Q: The target is V-type ATP synthase subunit F from Archaea: MDDVEMEVAIATTEEMAKGFLLAGFRRVWYPPGEDYTQSLREWFERQVKDEVGIIFIASRLYEKVKDMAERLERERRAYPVVVTIPEGEGEEDPIRRIIKRAIGIEIREGSI
The starting nanobody is: EVQLVESGGGLVQAGGSLRLSCVASGITVADESLAWYRQPPGNERDWVATITDTGTYYADSVKGRFTVSRDNAKNTLYLQMNSLEPEDTATYYCWDTYRPIWGQGTLVTVSS

Predicted structure:
């Protein structure tokens, strides 16, 4: 199982993102305020430029970068893989399961 | 590790000017997308200005009055605020798009 060579990037709500930051994730984004589309797109482009392995992005945020994600598929890029995460009830378990399955590491206590 | 420290806030009369500074450590200002946000008392954070390697961008409410800039040698972001109005009263924060790190803020109070 690969260890830390493939990076993970996460765009989600402020509350969830802060949990990921406390867990030691380095590539995390959340809406800094209203009118966040340009900020999100700049963040997304940076992850693509840096060739991160996987981008987890909340479904509502994905709408703002969908064109960029579809462009990656048309260009047949190996990285990044873009995975949407549900924004449902804010339950921790679904997000933790998605991340664990995709990167193969356990989320430490204190993470989301 | 990554730290943003704002300064330069204070009390100023309407029509006056202030320059805010945000000193960064742990990142290289030239490589980042950096922004100023402000939070008026009892309100949500509003975007003010952004500087990227390709340009500067401003909210309509401050365009023509505020100028964002940076000094890469000092690793510092600036906000020059002219023609201040009471509606500009807020705590001003600098913010890093790629690592959602906030400074602690600097208070600007504009008296009528």
């Amino acid at each position: 199982m690969d260890d830390v060579e493939m990076e993970v990037a996460i765009a989600t709500t402020e509350e969830m993102a802060k949990g990921f930051l406390l867990a030691g994730f380095r590539r995390v984004w959340y809406p800094p305020g209203e009118d966040y589309t340009q900020s999100l797109r700049e963040w997304f482009e940076r992850q693509v430029k840096d060739e991160v392995g996987i981008i987890f992005i909340a479904s509502r945020l994905y709408e703002k970068v969908k064109d960029m994600a579809e462009r990656l598929e048309r260009e047949r890029r190996a990285y990044p893989v873009v995975v949407t995460i549900p924004e449902g009830e804010g339950e921790e378990d679904p997000i933790r399961r998605i991340i664990k399955r995709a990167i193969g590491i356990e989320i430490r206590e204190g993470s989301i | 590790e990554v730290q943003l420290v704002e300064s330069g806030g204070g009390l100023v009369q309407a029509g006056g000017s202030l320059r805010l500074s945000c000193v960064a450590s742990g990142i290289t200002v030239a490589d980042e997308s950096l922004a100023w946000y402000r939070q008026p008392p009892g309100n949500e954070r509003d975007w003010v200005a952004t500087i990227t390697d390709t340009g500067t961008y401003y909210a309509d409410s401050v365009k023509g009055r505020f100028t964002v800039s940076r000094d890469n040698a000092k690793n510092t972001l600036y906000l020059q605020m002219n023609s201040l109005e009471p509606e500009d009263t807020a705590t001003y924060y600098c913010w890093d798009t790629y690592r959602p790190i906030w400074g602690q803020g600097t208070l600007v109070t504009v008296s009528s």

A: All structures and outcomes here come from computed predictions, not from measured affinities.

Q: Numbering each chain sequentially, what does the swap P100M in the binder's CDR3 do?

A: It ranks far lower than the starting design, which remains the template, the best design so far. The proline rests against target L21, V28 and Y30, whereas methionine leaves no reliable binding pose. Its longer side chain may not fit there.

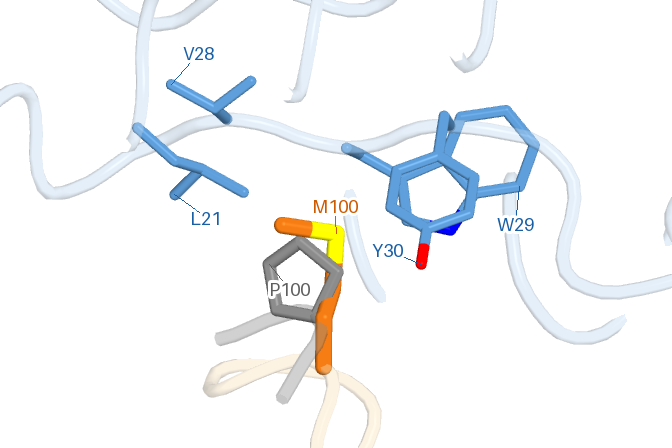
P100M near target L21, V28, W29 and Y30, with the old side chain gray, the new one orange and target residues blue. The close-ups each come from a single predicted structure, whose polar contacts are dashed; the description keeps to bonds found in a majority of the models.

Q: What about Y98E, also in CDR3?

A: Predicted binding is sharply reduced. The tyrosine lies against W43 and R46 on a target helix, and with glutamate the complex becomes uncertain. An acid could in principle pair with R46, but that apparently cannot replace the ring's packing.

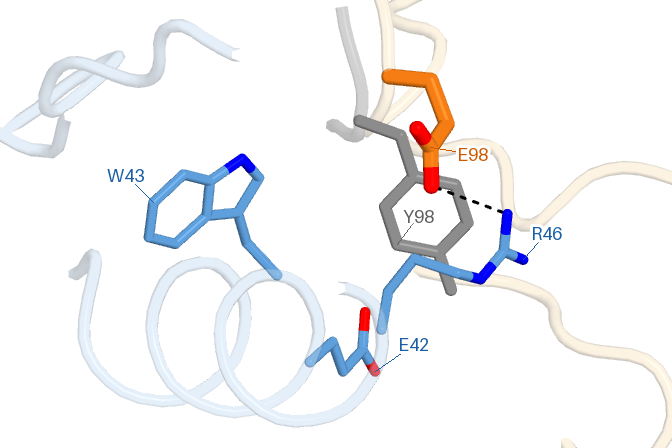
Y98E beside target E42, W43 and R46.

Q: And a hydrophobic side chain there, Y98L?

A: This design badly underperforms in silico, with no convincing placement on the target. Leucine is nonpolar but lacks a flat face, which suggests that target W43 and R46 need more than hydrophobicity.

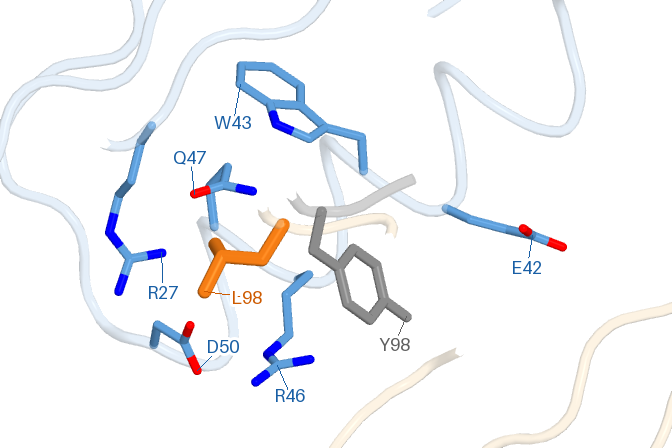
Y98L with target residues including E42, W43 and R46.

Q: How does D31F in CDR1 fare?

A: It ranks lower. Binder D31 hydrogen-bonds through its backbone to target R46, while phenylalanine only grazes that residue. The bond is lost, and the ring finds no real packing in return.

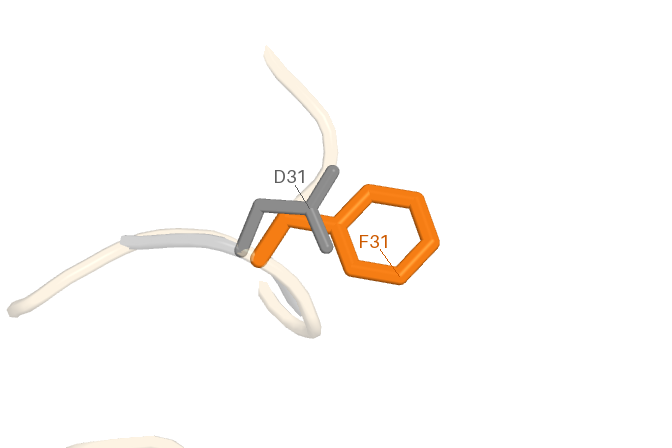
The D31F swap in close-up.

Q: What happens with S33Y, in the same loop?

A: It is predicted to diminish binding greatly. The serine forms a hydrogen bond with target E42, and the tyrosine design has no dependable pose. Tyrosine also has a hydroxyl, but holds it much farther out, probably crowding the helix.

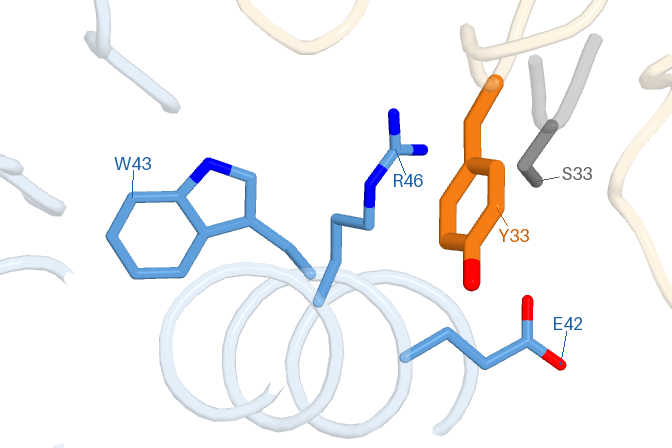
S33Y beside target E42, W43 and R46.

Q: Back in CDR3, what does Y98N give?

A: A far poorer predicted binder, whose position on the target is unresolved. A short polar amide seems unable to cover target W43 and R46 as the tyrosine does.

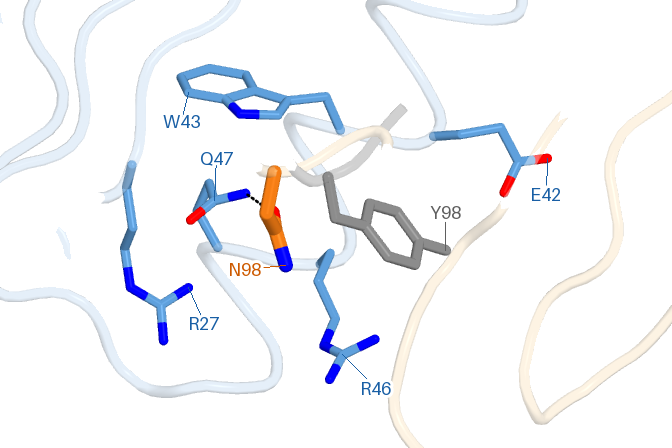
Y98N with target residues including W43, R46 and Q47.

Q: What about T50W in CDR2?

A: It ranks far lower. The threonine only brushes target E42, and tryptophan yields no trustworthy complex. A light contact need not mean spare room, and the large indole may simply get in the way.

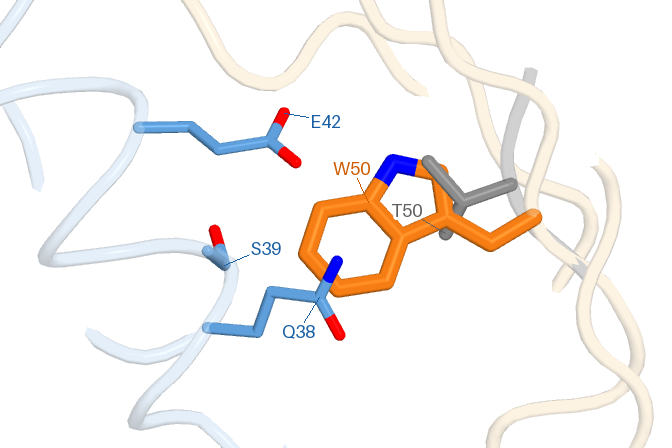
T50W near target Q38, S39 and E42.

Q: Suppose T52E and Y57F in CDR2 come together with W95M in CDR3?

A: Predicted binding is greatly reduced, and no clear pose emerges. In the template, binder T52 and Y57 lightly touch target E42 and Q38 respectively, while W95 nestles against W29, P32 and S39. Losing the indole or placing an acid near E42 could each hurt, but this design cannot separate the swaps.

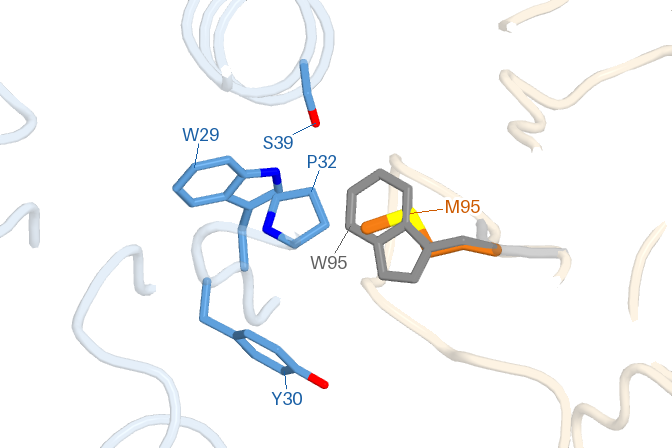
W95M, laid onto the template's pose, with target W29, Y30, P32 and S39.

Q: How does Y98D compare with the template?

A: It underperforms in silico by a wide margin, without a settled binding position. Like glutamate, aspartate trades the ring against target W43 and R46 for a charge, and it offers even less surface.

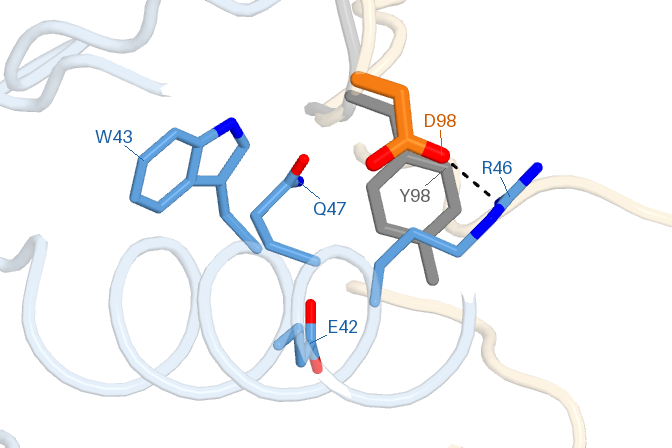
Y98D beside target E42, W43, R46 and Q47.

Q: And Y98H?

A: It also ranks far lower, with no credible pose. Histidine is aromatic, but its smaller, more polar ring is probably a poor substitute against target W43 and R46. The starting design is still the template.

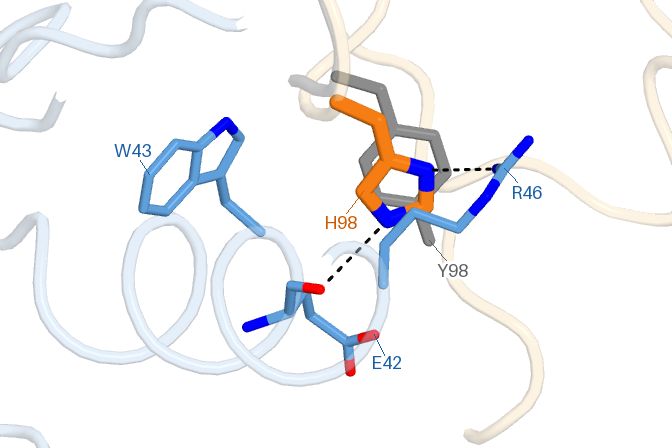
Y98H next to target E42, W43 and R46.

Q: What comes of T52S in CDR2 with Y98F and R99K in CDR3?

A: Predicted binding is improved, and this design becomes the template. Binder S52 hydrogen-bonds to target E42, which threonine only skimmed, and the unchanged T54 gains a bond to E42 as well. F98 keeps the packing on target W43 and R46, so the tyrosine hydroxyl appears dispensable. Neither arginine nor lysine at binder position 99 makes a lasting contact. Hydroxyls donating to a carboxylate are a plausible source of the gain, though no single swap can take the credit.

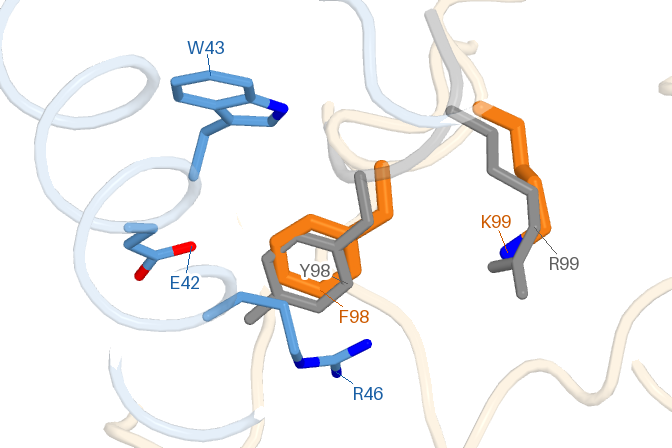
Y98F and R99K with target E42, W43 and R46.

Q: On that template, what does T50V in CDR2 do?

A: It is predicted to diminish binding, so threonine stays. Valine replaces a hydroxyl with a methyl, but neither residue consistently touches the target here, and binder T97 even gains packing against target S39. The contacts do not explain the loss.

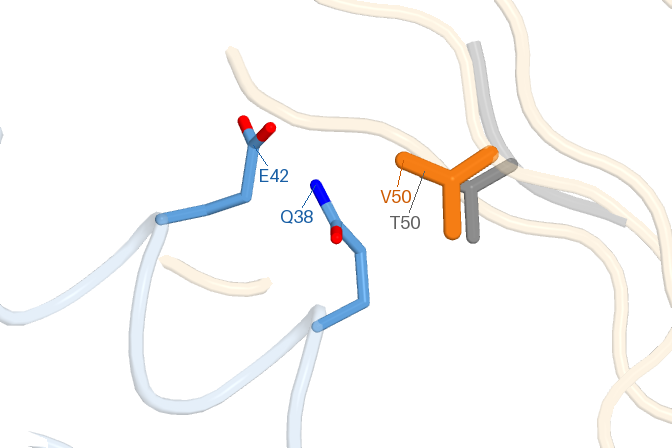
T50V near target Q38 and E42.

Q: What about S33G in CDR1 with W95Y and F98D in CDR3?

A: That is a much poorer predicted binder, which cannot be placed reliably. It gives up the hydroxyl bonding to target E42, shrinks the ring against W29, P32 and S39, and removes the ring on W43 and R46. Aspartate at binder position 98 may be enough to explain this, given Y98D, but each swap's share is unknown.

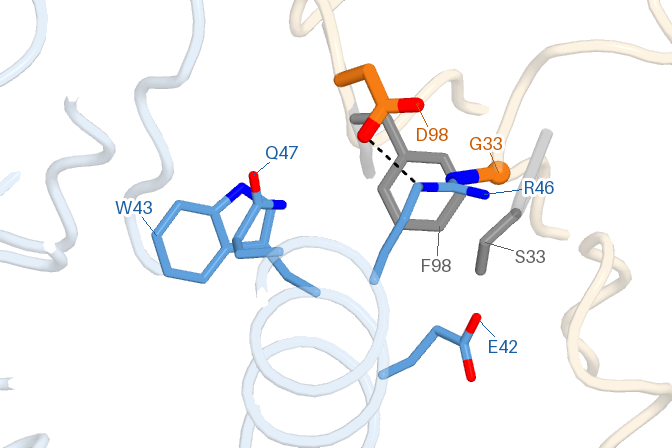
F98D and S33G with target E42, W43, R46 and Q47.

Q: And W95L, F98D and P100V, all in CDR3?

A: The design ranks far lower and has no well-defined pose. Two aromatic side chains disappear, along with the proline that meets target V28 and Y30. The combined loss of packing is a likely cause, though it says little about any one swap.

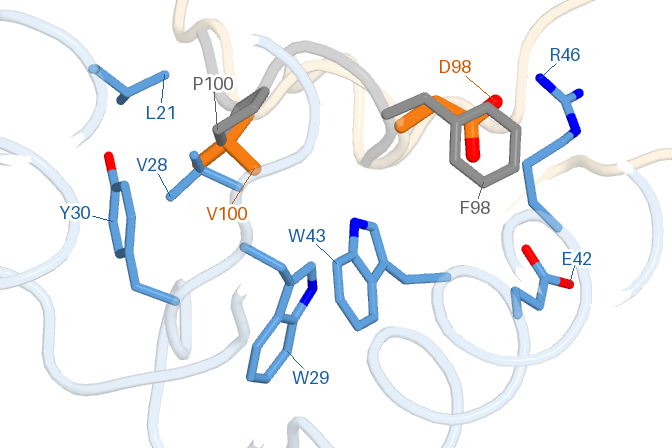
P100V and F98D, laid onto the template's pose, with target residues including V28, Y30, W43 and R46.

Q: How does P100S do alone?

A: It is predicted to boost binding and joins the template. Serine keeps the contact with target Y30 and hydrogen-bonds to the backbone of V28, where proline only packed. A small polar residue seems to suit this target loop, which has a backbone group within reach. Binder T97 also picks up contact with target S39.

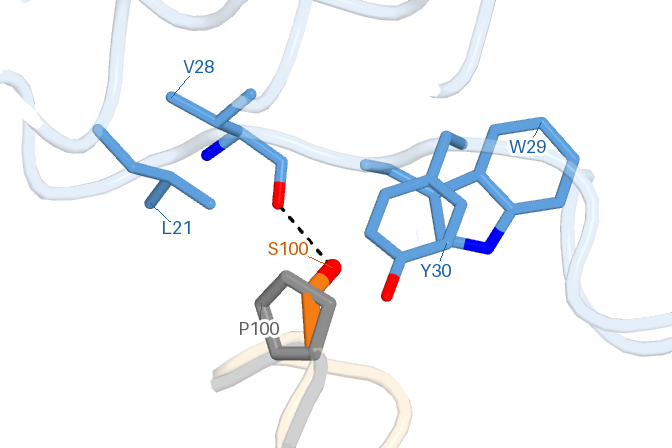
P100S beside target L21, V28, W29 and Y30.

Q: What if that serine then changes, as S100V?

A: Predicted binding is reduced, and serine is kept. Valine still leans on target Y30, but it has no hydroxyl and the bond to the V28 backbone goes. A hydrogen bond gained between binder S33 and target E42 apparently does not compensate.

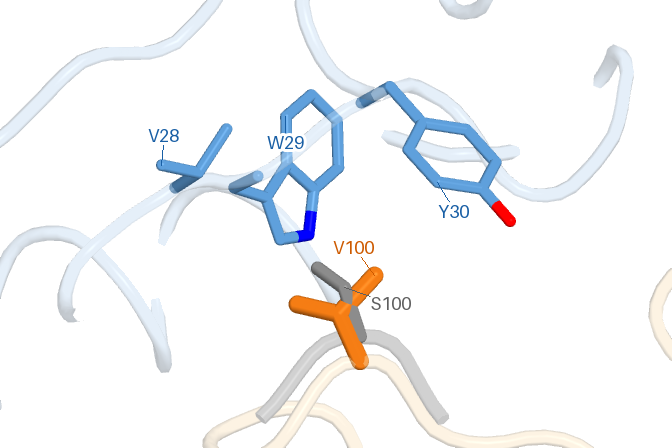
S100V with target V28, W29 and Y30.

Q: What is the effect of T97D in CDR3?

A: It outperforms the template in silico and takes its place. Threonine sits against target S39 and W43, while aspartate hydrogen-bonds to S39 and packs against S39 and E42. Elsewhere, binder S33 gains packing on target E42, and binder W47 and T50 on Q38. A carboxylate is a good acceptor for a serine hydroxyl, and that bond and the added packing may outweigh the cost of lying near another acid.

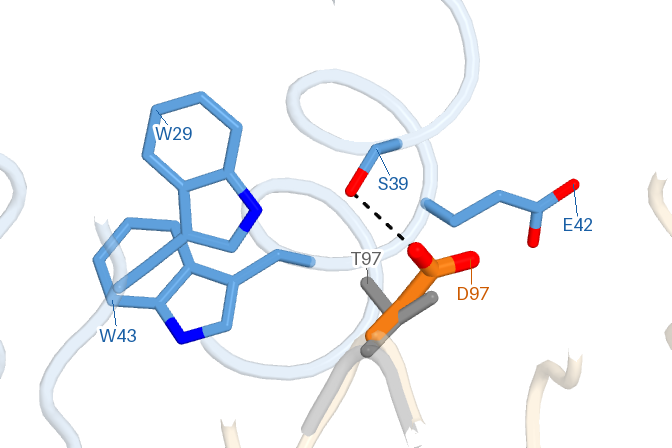
T97D among target W29, S39, E42 and W43.

Q: And D97Y at the same position?

A: It ranks far lower, so aspartate stays. Tyrosine removes the carboxylate that bonds to target S39, and the pose becomes unreliable. Since threonine and aspartate both fit, the ring is probably too large for this spot on the helix.

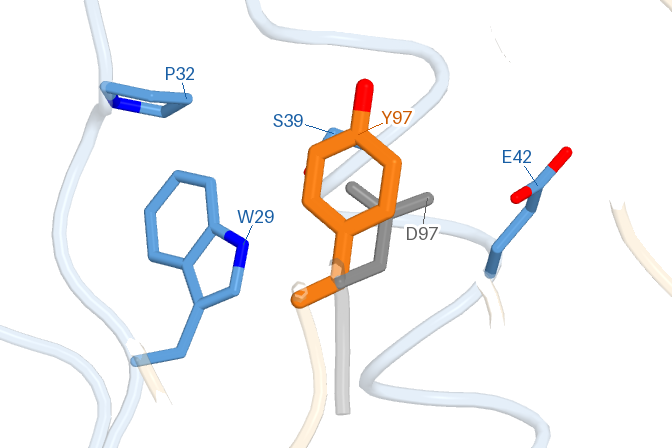
D97Y near target W29, P32, S39 and E42.

Q: What does S100K in CDR3 do?

A: It is predicted to diminish binding severely, leaving no believable complex. Lysine replaces the compact serine at target V28 and Y30 with a long, charged chain. As with methionine, length may be the problem.

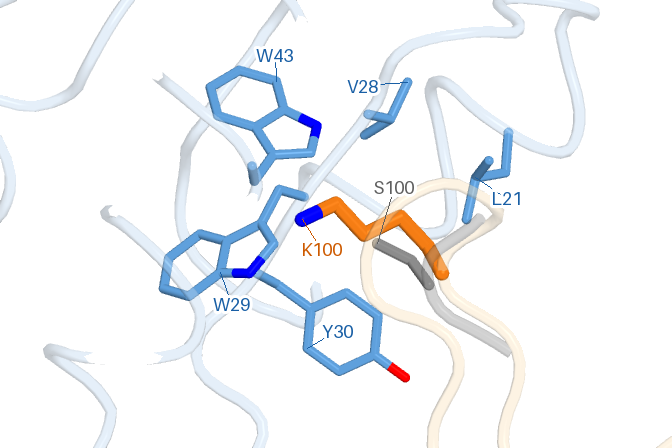
S100K, laid onto the template's pose, with target residues including L21, V28 and Y30.

Q: Which design is best overall?

A: The one carrying T52S, T97D, Y98F, R99K and P100S, which ranks far higher than the start and has a confidently predicted interface: EVQLVESGGGLVQAGGSLRLSCVASGITVADESLAWYRQPPGNERDWVATISDTGTYYADSVKGRFTVSRDNAKNTLYLQMNSLEPEDTATYYCWDDFKSIWGQGTLVTVSS

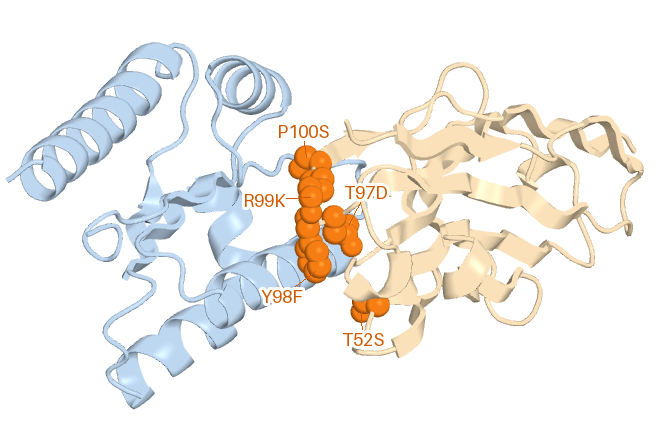
The final complex, with the target pale blue, the binder pale orange and side chains that differ from the start as orange spheres.

Q: So what does this target want from a binder?

A: The predictions favor aromatic packing surrounded by short hydrogen-bonding side chains. Binder position 98 suits phenylalanine or tyrosine against target W43 and R46. Binder W95 covers target Y30 and P32 and bonds to S39. The framework contributes too: binder Y37 and W102 meet target P32, W102 bonds to Y30, and W47 lies against D35 and Q38.

Among polar contacts, they favor hydroxyls at binder positions 52 and 54 for target E42, aspartate at 97 for target S39, and serine at 100 for the target's V28 backbone. The backbones of binder D31 and R45 add bonds to target R46 and E34 respectively.

They disfavor bulky rings at binder positions 31, 33, 50 and 97, long side chains at 100, and valine in place of T50 or S100. At 98, acids, asparagine, leucine and histidine all fare badly. Keeping W95 looks prudent, although it is only ever replaced alongside other swaps.